The binder covers a mostly helical surface of a STAS/SEC14 domain-containing protein from Rhodospirillales, where aromatic and aliphatic side chains lie among charged ones. Every structure described here, and every gain, loss or tie, is estimated by computation rather than measured.

Target sequence: MPFTVHNEAEGLWVTLTGFAVPYEFQEVALATATHPDRARHRYHLLDFTDIDHDALFALTEAIGVSHAAKSREIFGDRENPKFTGLISPHEKMQTVFQVFIDSDPRPPGHVIQRFTTVKQARTWIRERLAGDGSENAG

Starting binder: SRFDILLEILRRLKEIIKALIRLARRNPENSEEILRKIDILNRIIDRIWDLFDFDEYIEEVERRRRR

Predicted starting complex, target first:
Amino acid sequence: MPFTVHNEAEGLWVTLTGFAVPYEFQEVALATATHPDRARHRYHLLDFTDIDHDALFALTEAIGVSHAAKSREIFGDRENPKFTGLISPHEKMQTVFQVFIDSDPRPPGHVIQRFTTVKQARTWIRERLAGDGSENAG
Amino acid sequence: SRFDILLEILRRLKEIIKALIRLARRNPENSEEILRKIDILNRIIDRIWDLFDFDEYIEEVERRRRR
């Protein structure tokens, strides 16, 4: 699954297209974890809006659990707390996102939330960066 | 490097899985068998990732970037 990393002043916006397979989620995590500007990043927006729905056929709740465990291994303890937005208009992807969120063993201060649009995710990021960082994230 | 080899194997397994997804879409009556094959490939991918020392890989990438 091709993806593009868009470096922003305070975060990364990753856009994904084509077929999504389980391995590619780990590739995205590795790309963000090895980004040269990762120390200044406060957020990651993972945007699945334009993926081909074929990957949803192969996805299960087990994939969400597996990706959560691998994401923790990839990031380890070396990352600053980050706000992660998972974006897709597709109902099956929202189910996978929720399983990932429920299964994530991430350290305190890291927050994940799911959205149907990039605009909603960007509104959330602006609110978090305005000083609500570690408080009741929505 | 061994990371480059592992990543290439993963890329090839990814293409096989994509081909199987396309086949399952065309043959819904056989999709259960095809999904079992996909499950086997996913387990192989998980084992390949278990061979992958993420701390070492990330350090390697950062080292290459500096020099």

The binder has 67 residues in three helices. Helix 1 lies against target F19, V21 and Y23 and forms salt bridges with target E24 and E27. Helix 2 meets target Y23, Q26, L30 and K70, while helix 3 runs over target L30, A33, T34 and I74 toward P36. Each design is compared with its parent, the best design up to that point.

## Design 1: N42I/F54Y

N42I/F54Y ranks about level with the parent and is not kept. In helix 2, N42 only grazes target P22, whereas isoleucine rests on target L59. In helix 3, tyrosine retains the contact of F54 with target L30 but loses E73 and I74. Binder K18 also loses its salt bridge to target E24, so gains and losses may cancel.

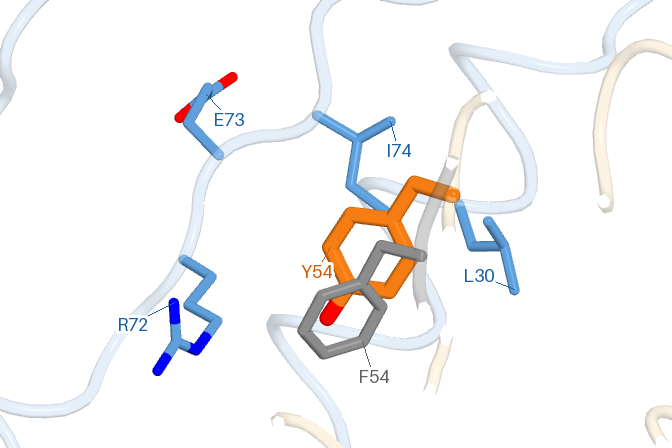
F54Y, with the old side chain in gray, the new one in orange, and target L30, E73 and I74 in blue. Each close-up shows one of several predicted models, with close polar atoms joined by dashes; only those that persist from model to model count as bonds in the text.

## Design 2: R22F/I58V

R22F/I58V scores about the same as the parent, which stays. Helix 1 position 22 leaves target F19, but binder I21 takes up that contact. In helix 3, valine touches target A33 just as I58 does, which suggests that a smaller side chain of similar shape can serve here.

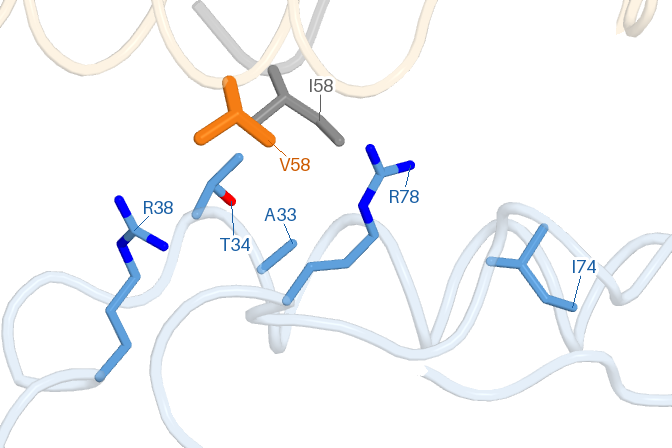
I58V with target A33, T34, I74 and R78.

## Design 3: I58E

I58E is a poorer predicted binder and is dropped. The parent's isoleucine sits against target A33, and a carboxylate is probably costly to shield from water there. The mutant cannot be placed reliably on the target, so its contacts are unknown.

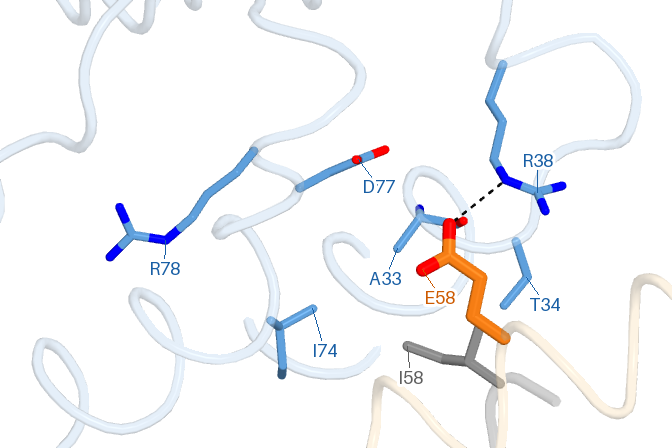
I58E with target A33, T34, I74 and D77.

## Design 4: R22E/F52L

With R22E/F52L the ranking hardly moves, and the parent stands. Position 22 gives up target F19, which binder I21 again picks up, and loop position 52 lets go of target L30. Binder K18 loses its pairing with target E24, and binder D50 nears the like-charged target E73. The contacts do not explain why this costs so little.

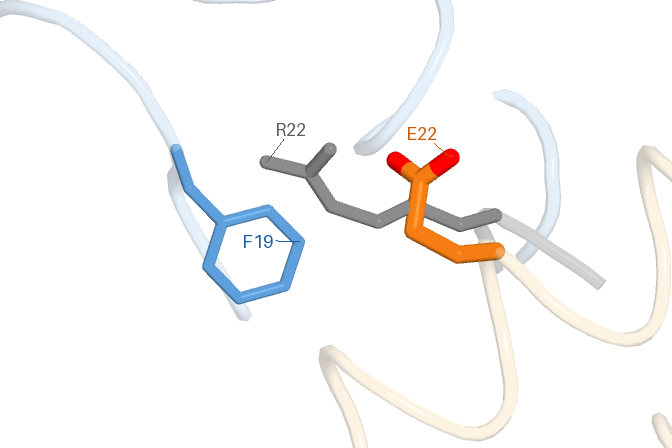
R22E with target F19.

## Design 5: I17F/I21L

I17F/I21L roughly ties with the parent and is not carried forward. Both helix 1 isoleucines only skim target V21. The new phenylalanine spreads over target V21, P22, Y23 and L59, and the leucine reaches target F19. Broader nonpolar contact does not by itself improve predicted binding.

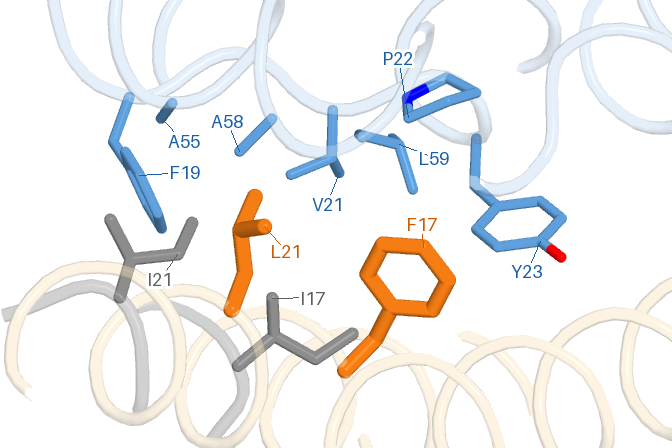
I17F and I21L with target F19, V21, P22, Y23 and L59.

## Design 6: I21E/Y57R

I21E/Y57R comes out far behind in the prediction and is discarded. In the parent, I21 lies at the edge of target V21, and Y57 of helix 3 leans on target L30. The mutant has no trustworthy placement. Both mutations bring charge toward nonpolar surface, a plausible cause, but their effects cannot be separated.

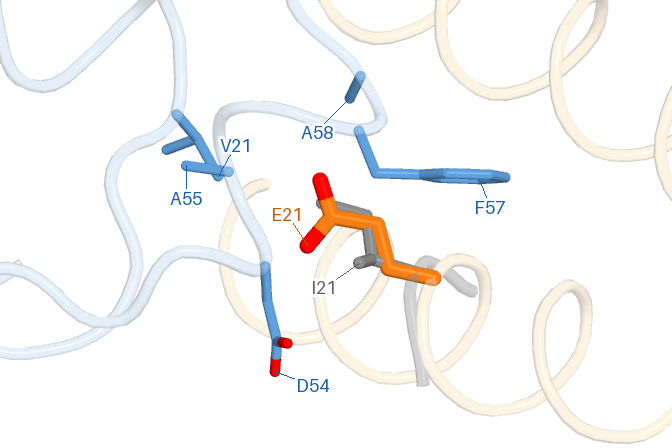
I21E, overlaid on the parent's pose, with target V21, D54, A55 and A58.

## Design 7: I38V/R65Q

I38V/R65Q ranks higher and becomes the parent. Helix 2 position 38 has no lasting target contact with either side chain. Near the end of helix 3, glutamine, like arginine, hydrogen-bonds to the backbone of target T34 and touches P36. These unchanged contacts leave the gain unexplained, though removing a positive charge near target R38 may help.

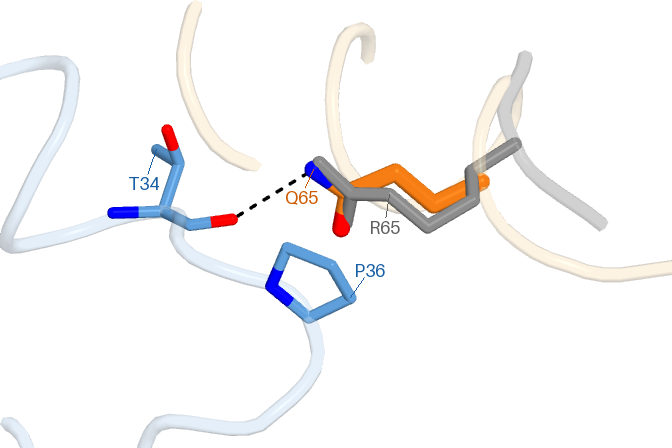
R65Q with target T34 and P36.

## Design 8: K14A

K14A is a better predicted binder and is kept. The helix 1 lysine lies across target V21 and E24 and pairs with E27, whereas alanine touches target Y23. A small, helix-favoring side chain may let this helix settle against the target, outweighing the lost salt bridge.

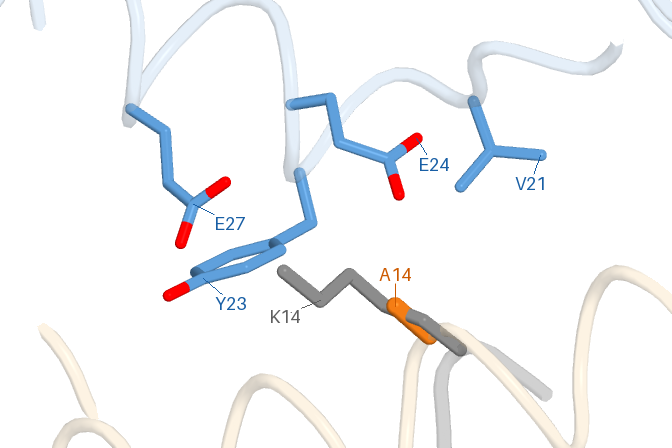
K14A with target V21, Y23, E24 and E27.

## Design 9: Q65R

Q65R, a return to the starting residue, scores below the parent, so Q65 stays. Both side chains contact target T34 and P36, but in this parent glutamine also hydrogen-bonds to target R38, which arginine would tend to repel. The binder shifts as well, trading several contacts and losing the salt bridge from its R25 to target D54. This reversal suggests that R65Q contributes to the gain in design 7.

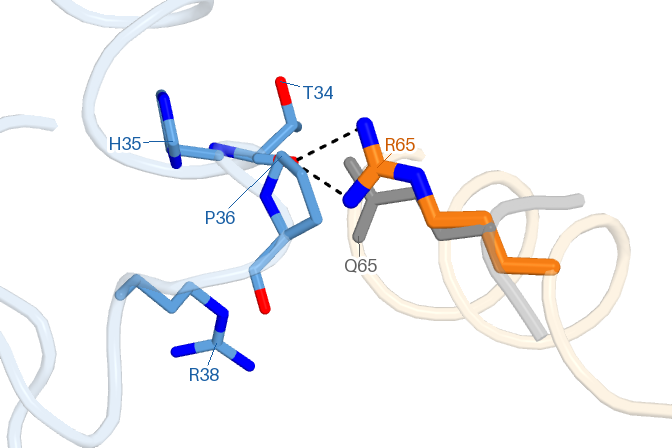
Q65R with target T34, P36 and R38.

## Design 10: S31W/D46S

S31W/D46S ranks lower and is set aside. Both helix 2 positions are peripheral: S31 brushes target F57, and D46 brushes target Q26, S66 and K70. Neither replacement holds a contact. Binder I21 also parts from target A58, and binder L35 from target F57, so this edge may loosen. Either mutation could be responsible.

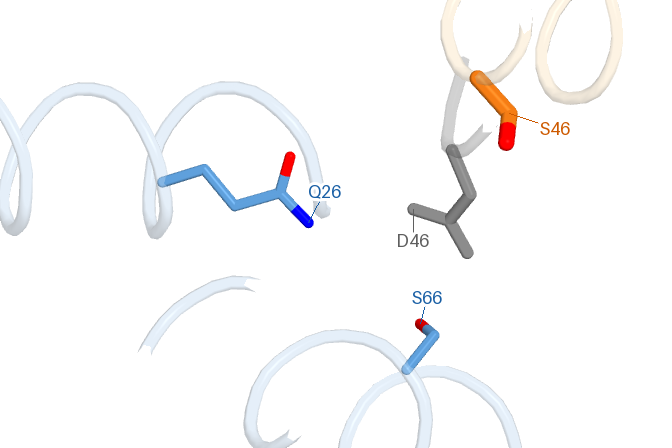
D46S with target Q26 and S66.

## Design 11: L10M/F54P

L10M/F54P comes out ahead in the prediction, and both mutations are carried forward. In helix 1, methionine keeps leucine's contact with target Y23. Proline holds target E73 and I74 but gives up L30 and K70. Salt bridges form from binder R25 to target D52 and from binder D46 to target K70, and binder W49 trades a hydrogen bond to target Q26 for contact with I74. Proline often suits the start of a helix and may steady helix 3, but neither mutation is tested alone.

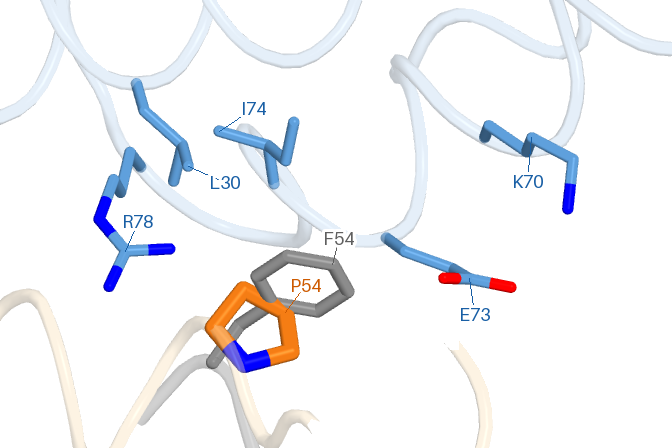
F54P with target L30, K70, E73 and I74.

## Design 12: I21V/L35F

I21V/L35F scores above the parent and replaces it. The new valine keeps target F19 and adds L59. In helix 2, L35 has no stable partner, whereas phenylalanine reaches target A58. Although binder R22 leaves target F19, the pair appears to cover this nonpolar patch more fully. The share of each mutation is unknown.

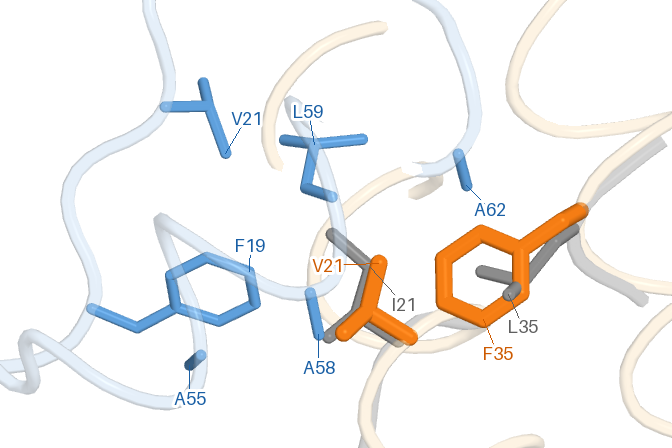
I21V and L35F with target F19, A58 and L59.

## Design 13: D50E/I58A

D50E/I58A is a much poorer predicted binder and is rejected. In this parent, I58 nestles among target T34, I74 and R78, whereas alanine scarcely reaches T34. Helix 2 position 50 gains only a glancing contact with target K70. Hydrogen bonds from binder W49 to target E73 and from binder Q65 to target R38 disappear. A gap at position 58 is the likelier cause, though D50E may contribute.

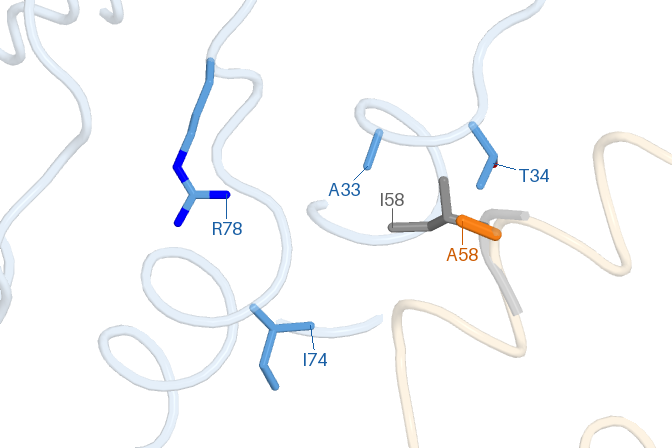
I58A with target T34, I74 and R78.

## Design 14: I58L

I58L comes out behind in the prediction, so isoleucine remains. Leucine meets target F75 in place of T34, I74 and R78, and binder W49 loses its hydrogen bond to target E73. The two side chains are the same size, so shape probably matters. Isoleucine branches at the beta carbon, as does the valine tolerated in design 2.

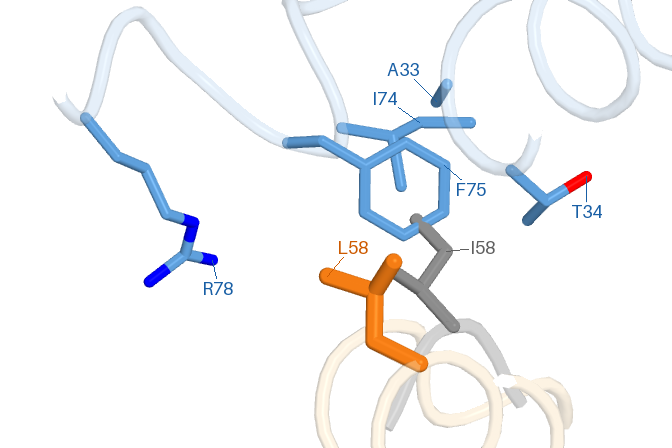
I58L with target T34, I74, F75 and R78.

## Design 15: M10R

M10R ranks lower than the parent and is not adopted. Methionine lies against target Y23, whereas arginine hydrogen-bonds to that residue's backbone and to target Q26. Binder V38 gains target I63, but binder W49 loses target Y23. The new polar bonds seem not to repay the lost packing around the tyrosine.

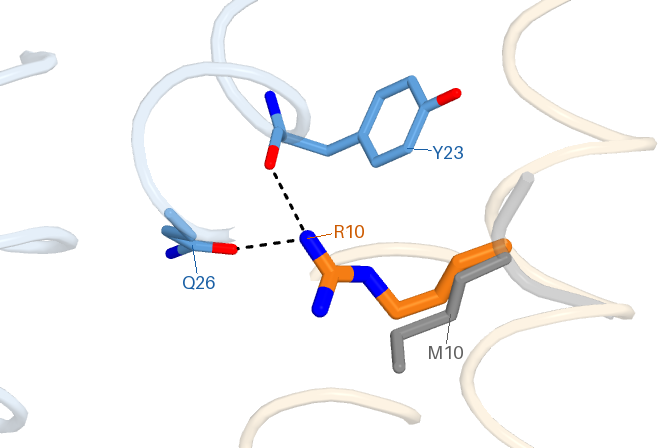
M10R with target Y23 and Q26.

## Design 16: W49L/E62D

W49L/E62D comes out about even, and the parent is retained. In helix 2, W49 spans target Y23, Q26, L30, K70 and I74 and hydrogen-bonds to E73, while leucine keeps only Y23. In helix 3, aspartate preserves the salt bridge to target R38. Binder Y57 gains target T34, and binder Q65 loses its bond to target R38. The tie is hard to account for from these contacts.

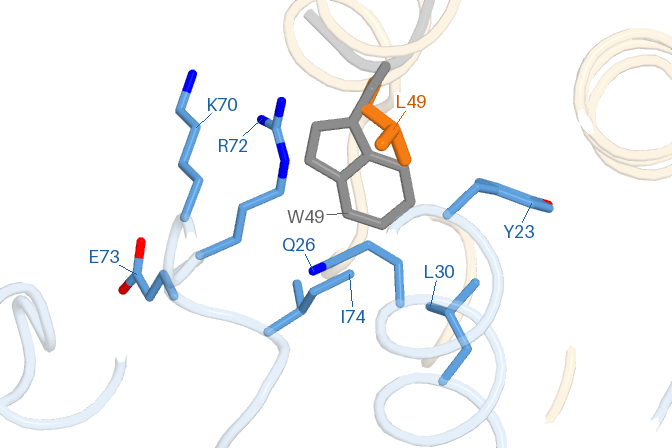
W49L with target Y23, Q26, L30, K70, E73 and I74.

## The best design

Design 12 is the best overall and ranks far higher than the start in predicted binding. It carries L10M/K14A/I21V/L35F/I38V/F54P/R65Q, and its interface is modelled with confidence.

Final sequence: SRFDILLEIMRRLAEIIKALVRLARRNPENSEEIFRKVDILNRIIDRIWDLFDPDEYIEEVERRQRR

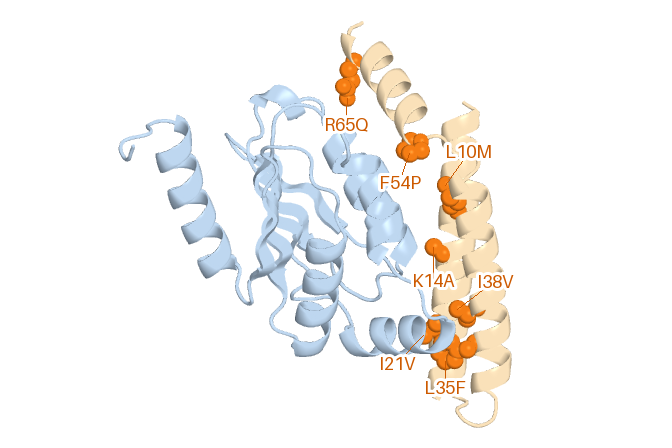
The whole final complex, with the target in pale blue, the binder in pale orange and the mutated side chains as orange spheres.

## What this target wants

The predictions favor nonpolar cover along the whole site. Binder M10, I45 and W49 surround target Y23. Binder I17, V21 and F35 cover the patch formed by target F19, V21, A58 and L59, while binder F52 and Y57 rest on target L30. Binder position 58 appears to need a beta-branched hydrophobic residue, with isoleucine fitting among target T34, I74 and R78.

Bulk is not always rewarded. Alanine is favored over lysine at binder position 14, proline at 54 is favored together with M10, and leucine at 49 is tolerated together with D62.

At the rim, the predictions prefer neutral glutamine to arginine at binder position 65, beside target R38. Binder R11, K18, R25, D55 and E62 form salt bridges with target E27, E24, D52, R78 and R38, respectively, although none is tested alone.

The predictions argue against arginine at binder positions 10 and 65, and against glutamate or leucine at 58. They also disfavor S31W/D46S and, most strongly, I21E/Y57R and D50E/I58A, each judged only as a pair.